User: The target is Stage 0 sporulation protein A from Eubacteriales: MKNMIFDTSAEMTDIYDLLLRLGVTANYIGFFHTAFAVHLAIQEPERLLLVTKCLYPEVAGQYQTNWSCVERNIRMIAEIAWNRSRPFLEELARRPLMDRPKASEFLAILAAYLLPRQYGDT

The starting nanobody, numbered sequentially like the target, is: EVQLVESGGGLVQPGGSLRLSCAASGFTFEYRYMSWVRQAPGKGLEWIGRISFLGSTIYNPSLKSLVTISRDNSKNTLYLQMNSLRAEDTATYYCARSYPLSGAMDYWGQGTTVTVSS

A model of the two together, with the target as the first chain:
């Protein structure tokens, strides 16, 4: 199995830092699945509306796996973040979270925080 | 209430060094990206750089050799180390709370003034 390689771009570094701050370490394969999924969602937010048809398969292609494994790994990352960093996760979501977020909701929380909507002062 | 208070400014000779501090309160400092910005007299704002949750930094390329940004999350304090100062570095220096990626800044300090003069 090839080693997972960190993408050194500024965007990916910011995504990695967010996951690390949530208590998720790079020794989980889902770390890289989650980071890449967030990257894709930032580029095209409509991917979050089509997770099983578009987002997860695209991540699966990048990491030579299948979309159901991608979803499971991201769900595990969400569970780790919830268990280790719930207050920070609620800060990112900008609301109390009544339950652990689902994989797609977790991705949406991360993507929205990393690149919040930008309007002029209106 | 979010507060950012810069300190450490003053008069320094050309070629000198100075370290500015920014004391943060009213929010969880370790959850936020932080940035430094400066404004020379009569000029616009100039971005200096930013620091991530874990200390990763990105700098304005024109200032990269002159500055180092650091943070101490246990003290809720952001730092700016400046070396080899020149008269053109005379400015008011602001710390700001910022977002990743976009770099948007939602709270600013009142600034501390650095004057580089013989």
């Amino acid at each position: 199995m090839k080693n997972m390689i960190f993408d050194t771009s500024a965007e990916m570094t910011d995504i990695y830092d967010l996951l690390l701050r949530l208590g998720v370490t790079a020794n989980y394969i889902g770390f890289f699945h989650t980071a890449f999924a967030v990257h894709l969602a930032i580029q095209e937010p409509e991917r979050l509306l089509l997770v099983t048809k578009c987002l997860y398969p695209e991540v699966a292609g990048q990491y030579q796996t299948n979309w159901s494994c991608v979803e499971r790994n991201i769900r595990m990352i969400a569970e780790i973040a919830w268990n280790r960093s719930r207050p920070f996760l609620e800060e990112l979501a900008r609301r109390p979270l009544m339950d652990r977020p689902k994989a797609s909701e977790f991705l949406a929380i991360l993507a929205a925080y990393l690149l919040p909507r930008q309007y002029g002062d209106t | 209430e979010v507060q950012l208070v810069e300190s450490g400014g003053g008069l320094v000779q050309p070629g000198g060094s100075l370290r500015l501090s920014c004391a943060a309160s009213g929010f969880t400092f370790e959850y936020r990206y932080m940035s430094w910005v400066r404004q020379a007299p009569g000029k616009g704002l100039e971005w200096i750089g930013r620091i991530s949750f874990l200390g990763s930094t990105i700098y304005n390329p024109s200032l990269k050799s002159l500055v180092t940004i650091s943070r101490d999350n246990s003290k809720n304090t952001l730092y700016l180390q400046m070396n080899s100062l020149r008269a053109e570095d005379t400015a008011t220096y602001y710390c700001a709370r910022s977002y990743p990626l976009s770099g948007a800044m939602d709270y600013w300090g009142q600034g501390t003034t650095v004057t580089v003069s013989s």

All structures and binding outcomes here are computed predictions, not measurements.

Does the binder's Y31M variant lose affinity for the target?

Advisor: Yes, it is predicted to. Y31, in CDR1, lies against the target's R21, F88 and E91. Flexible methionine may fit there less well than a flat ring, but the variant cannot be placed reliably. The starting sequence remains the working design.

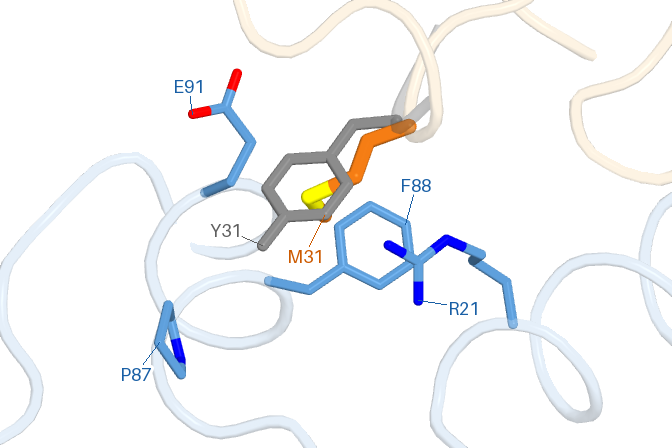
Y31M overlaid on the earlier pose near target R21, F88 and E91, with the old side chain gray, the new orange and target residues blue. Dashes in these pictures mark polar contacts in a single prediction; the description keeps to bonds found in a majority of the models.

User: After E30R, does the nanobody bind more or less avidly?

Advisor: Less avidly, the prediction suggests. E30 in CDR1 forms a salt bridge with target R21. Arginine turns that into a pairing of like charges, a plausible cost, though its position is uncertain. E30 stays.

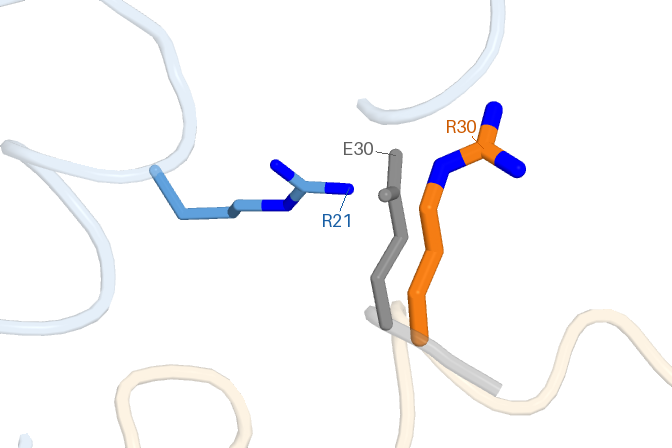
E30R beside target R21.

User: What is your verdict on Y31D, R32Y, Y99L and P100I: a help, a hindrance, or neither?

Advisor: A predicted hindrance, so none is kept. The binder's R32 pairs with target E91 and its Y31 meets target F88, while Y99 and P100 in CDR3 both rest on target Y113. No dependable arrangement emerges, perhaps because both patches are disturbed at once.

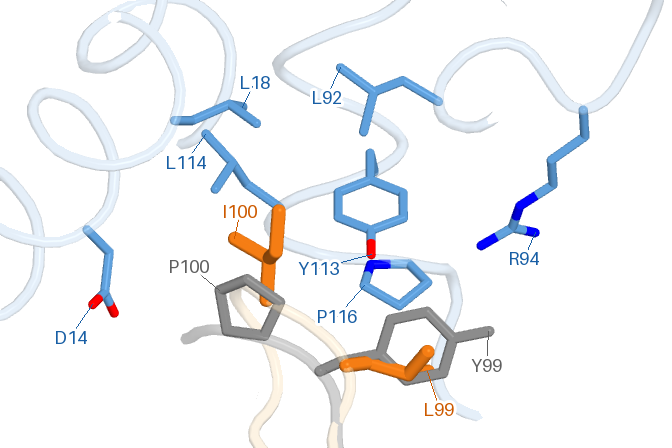
P100I and Y99L on the earlier pose, near target D14, Y113, L114 and P116.

User: True or false: Y31F, S56N, Y99N and S102N together strengthen binding.

Advisor: False; predicted binding gets weaker, and the working design stands. The two serines only graze the target, but binder position 31 loses its hydroxyl and 99 loses the ring that meets target Y113 and P116. Without a trustworthy structure, the cause stays open.

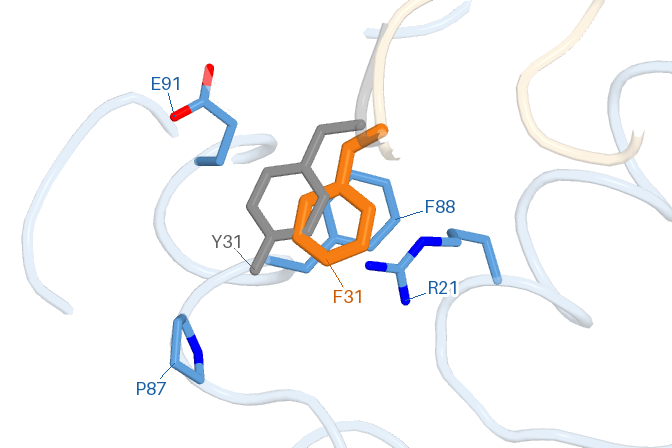
Y31F on the earlier pose, near target R21, F88 and E91.

User: Does the variant with Y31E, R32H, Y33K and S52R lose affinity?

Advisor: Yes, computed affinity falls, so it is set aside. The binder's Y33 and S52 donate or accept hydrogen bonds at target D14 and D17, respectively. Positive side chains might seem to suit those acids, but could be too long here. Their actual contacts are unresolved.

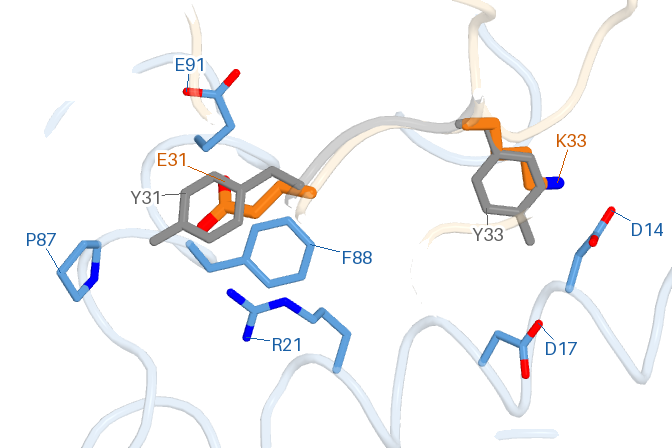
Y31E and Y33K on the earlier pose, near target D14, D17, R21 and E91.

User: After F53Y, is binding more or less avid?

Advisor: Less avid, as modelled, and F53 stays. This CDR2 ring nestles among target D17, L18, R21 and F88. An added hydroxyl can be costly to bury without a partner, but the variant's placement is too uncertain to confirm that.

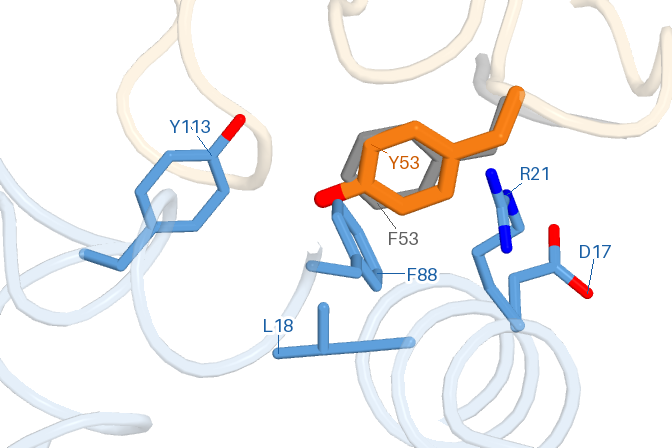
F53Y among target D17, L18, R21, F88 and Y113.

User: Are Y31N, I58L, L101F and S102T a help, a hindrance, or neither?

Advisor: Neither, really, in the prediction. N31 trades tyrosine's packing against target R21 and E91 for hydrogen bonds to both, and still meets target F88. F101 keeps leucine's backbone hydrogen bond to target D14 and reaches target I42 instead of L115. On the binder's fringe, L58 still grazes target A10, and T102 has no lasting contact. Gains and losses may cancel, and the working design is unchanged.

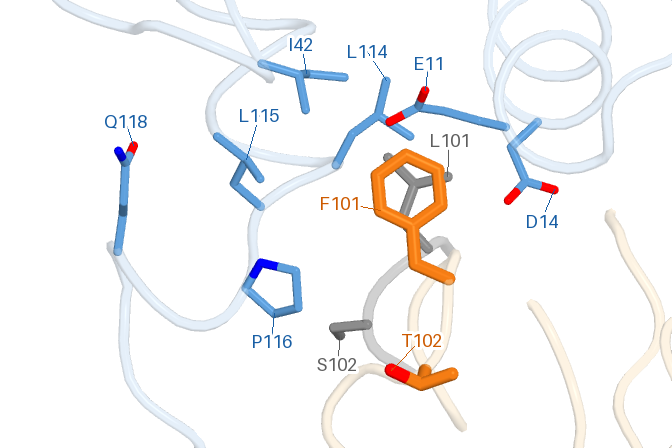
L101F and S102T near target E11, D14, I42, L114 and P116.

User: True or false: combining Y31N, F53Y, S56T and S102T strengthens binding.

Advisor: True, predicted binding improves, and all four enter the working design. N31 again hydrogen-bonds to target R21 and E91. Y53 preserves the ring's packing and adds a hydrogen bond to target Y113. T56 bonds to target D17, which serine only brushed, while T102 skims target P116. The binder's E30 also gains a backbone hydrogen bond to target R21.

The richer polar network probably helps, but no single replacement earns the credit. F53Y alone fares worse, so its effect seems to depend on its companions.

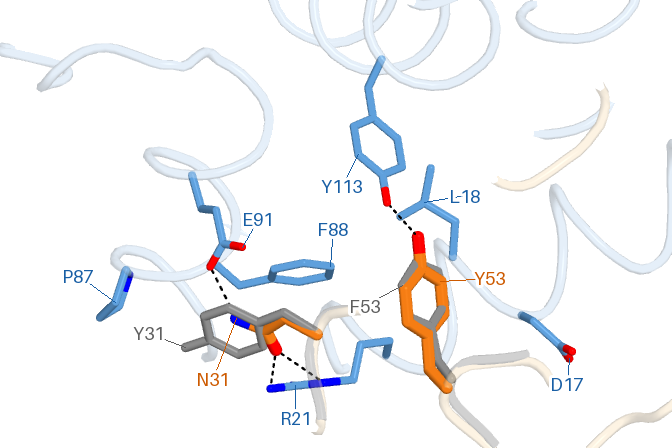
F53Y and Y31N among target D17, R21, F88, E91 and Y113.

User: Does a step with S52H, Y53D, L54Y and P100Y cost affinity?

Advisor: Yes, a large loss is predicted, and it is dropped. The binder's S52, Y53 and L54 all touch target D17, and P100 fits against target D14, Y113 and L114. Three bulkier side chains and an acid near target D17 could bring crowding and repulsion, though no clear binding mode emerges.

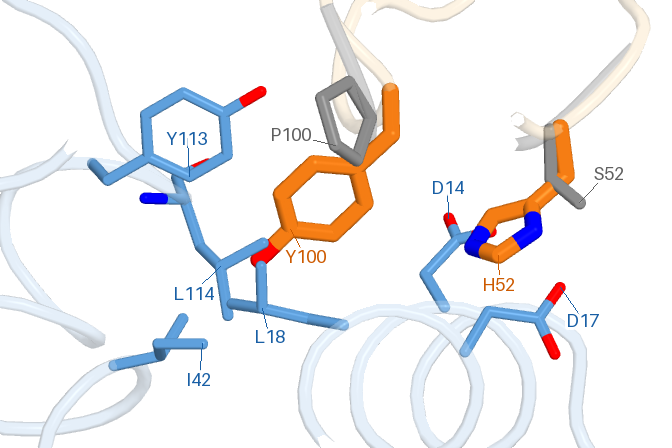
P100Y and S52H on the earlier pose, near target D14, D17, Y113 and L114.

User: After E30D, Y33K, T102W and D106Y, does it bind more or less avidly?

Advisor: Far less avidly, by prediction, so none carries forward. Y33K removes the ring and hydroxyl that engage target D14, and T102W adds bulk near target P116. The binder's D106 has no stable contact to lose. The variant has no reliable placement, so blame cannot be assigned.

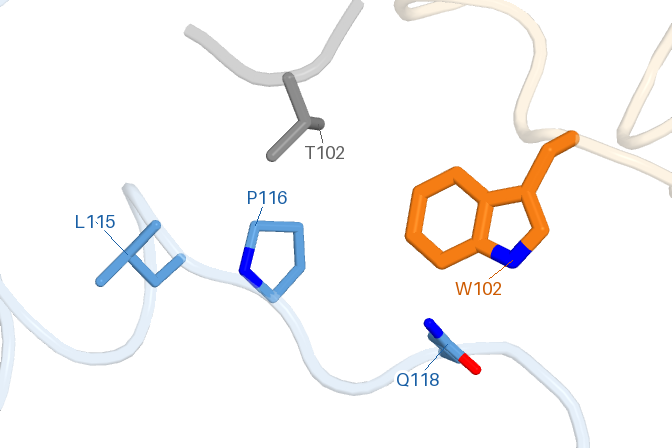
T102W on the earlier pose, near target L115, P116 and Q118.

User: What is the verdict on N31D, Y99L, P100I and T102S: help, hindrance, or neither?

Advisor: A major hindrance to modelled binding; the working design holds. Aspartate lacks asparagine's hydrogen-bond donor and would put negative charge beside target E91. Y99L also removes a side chain that here bonds to target R94 and leans on target Y113. Either could matter, but the new contacts are undetermined.

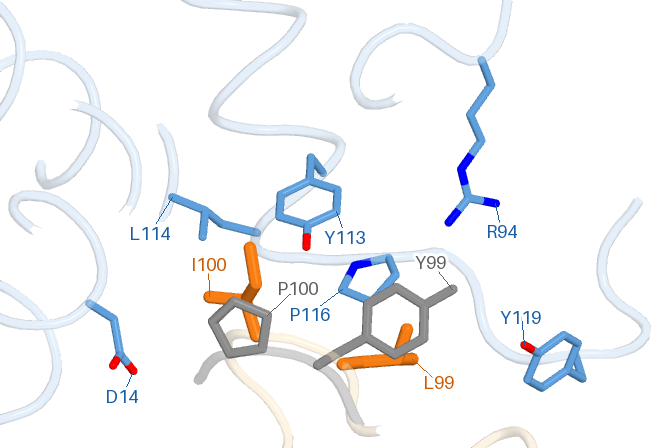
P100I and Y99L on the earlier pose, near target R94, Y113 and L114.

User: True or false: L54V strengthens binding.

Advisor: True, predicted binding improves greatly, and V54 joins the working design. Leucine at this CDR2 position touches target D17 and L20, whereas valine here keeps only D17. The contacts do not explain the gain. A shorter, branched side chain may simply let the loop settle more comfortably against the helix.

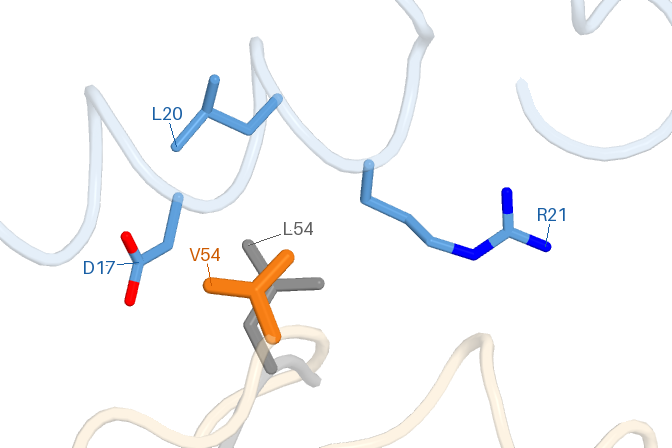
L54V beside target D17, L20 and R21.

User: Does the variant with N31T, Y53G, L101I and T102Q lose affinity?

Advisor: Yes, expected affinity drops sharply, so it is not adopted. The nanobody sits differently: its positions 31, 53 and 101 lose their stable contacts, and Q102 meets target F36, whereas threonine met target P116. Removing the central ring at 53 may contribute to that shift.

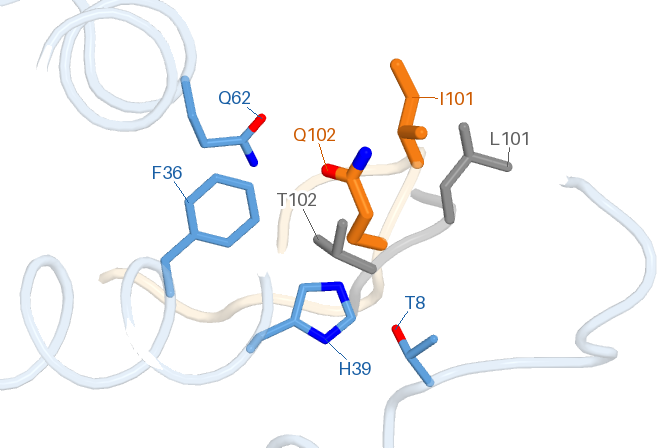
T102Q and L101I near target F36, H39 and Q62, with the old binder overlaid on the new pose.

User: After N31D, R32Y, Y99L and L101I, is binding more or less avid?

Advisor: Much less avid, according to the prediction, and nothing is kept. Binder positions 31 and 32 give up a donor and a positive charge, both suited to target E91. The CDR3 replacements reshape side chains lying on target Y113 and L114. These are possible causes only, as the complex is poorly defined.

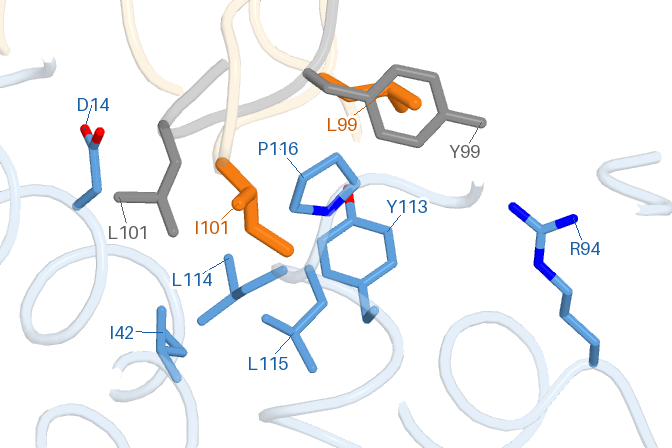
L101I and Y99L on the earlier pose, near target D14, Y113 and L114.

User: Do N31D, T56S, P100I and T102S help, hinder, or neither?

Advisor: They severely hinder predicted binding, leaving the working design as it is. Besides placing an acid near target E91, this step trims T56, which bonds to target D17, and removes a proline that may brace CDR3. No convincing structure is available to separate these effects.

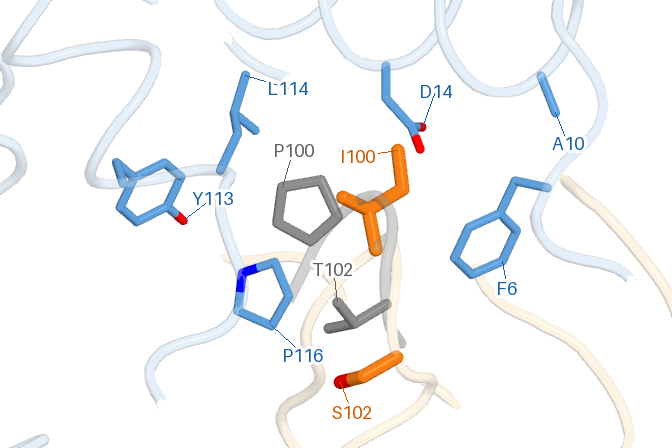
P100I and T102S on the earlier pose, near target D14, Y113, L114 and P116.

User: True or false: N31D, R50N, Y53H and T102L strengthen binding.

Advisor: False; computed binding gets much weaker, so the set is discarded. Asparagine cannot reproduce R50's salt bridge to target D14, and histidine may not span Y53's reach to target L18, F88 and Y113. N31D is present again too. Where this variant would sit is unclear.

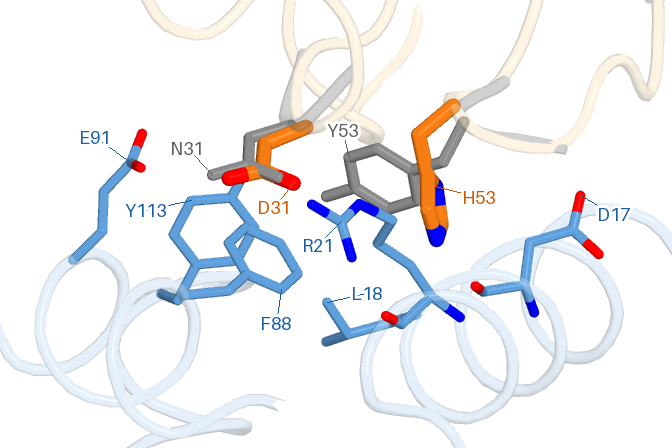
Y53H and N31D on the earlier pose, near target R21, F88, E91 and Y113.

User: Does the variant with E30R, R32H, I58L and Y99W lose affinity?

Advisor: No, it is predicted to gain affinity, and becomes the working design. W99 keeps tyrosine's contact with target Y113 and adds target R117, whose side chain suits a broad aromatic face. That may outweigh the apparent costs: R30 lies against the like-charged target R21, H32 only brushes target E91 where arginine made a salt bridge, and L58 loses a faint contact with target A10. Tryptophan is not tested alone, however, so the gain belongs to the group.

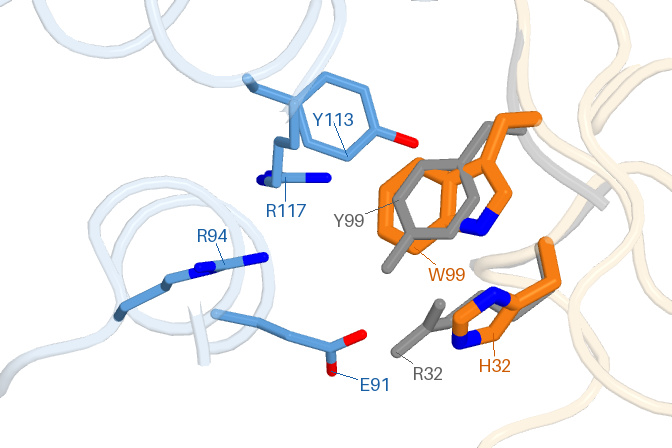
Y99W and R32H near target E91, R94, Y113 and R117.

User: Which design is best overall?

Advisor: The one carrying E30R, Y31N, R32H, F53Y, L54V, S56T, I58L, Y99W and S102T. It is predicted to bind far better than the start, with moderate confidence in its interface: EVQLVESGGGLVQPGGSLRLSCAASGFTFRNHYMSWVRQAPGKGLEWIGRISYVGTTLYNPSLKSLVTISRDNSKNTLYLQMNSLRAEDTATYYCARSWPLTGAMDYWGQGTTVTVSS

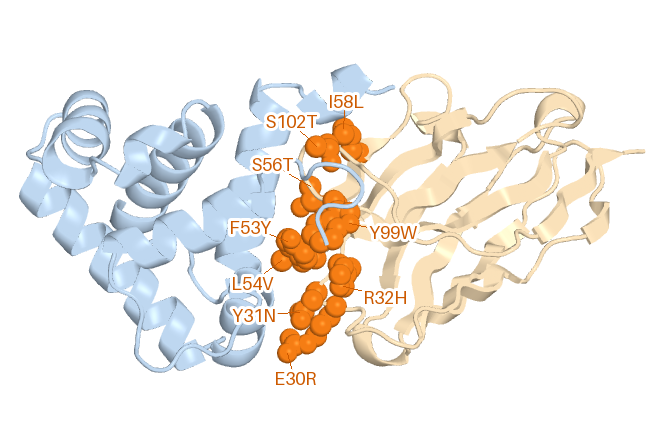
The final complex, with the target pale blue, the binder pale orange and side chains that differ from the start as orange spheres.

User: What does this target want from a binder?

Advisor: The predictions favor polar partners for the acids on the target's D14 to R21 helix. The binder's Y33, R50 and L101 backbone engage target D14, while its S52 and T56 engage target D17. Nearby, they favor an aromatic ring at binder position 53 against target L18 and F88, and a neutral amide at 31 bridging target R21 and E91. Compact valine at 54 is the only gain traced to a single replacement.

In CDR3, they favor a large aromatic at 99, proline at 100 and a hydrophobic side chain at 101, together covering target Y113 and L114. The starting salt bridges from binder positions 30 and 32 appear dispensable in some combinations, although E30R alone fares worse.

They disfavor sets that give the binder an acid at 31, lysine at 33, bulk at 52, a smaller side chain at 53, a nonaromatic residue at 99 or a substitute for P100. Those warnings come from grouped replacements, so each is tentative on its own.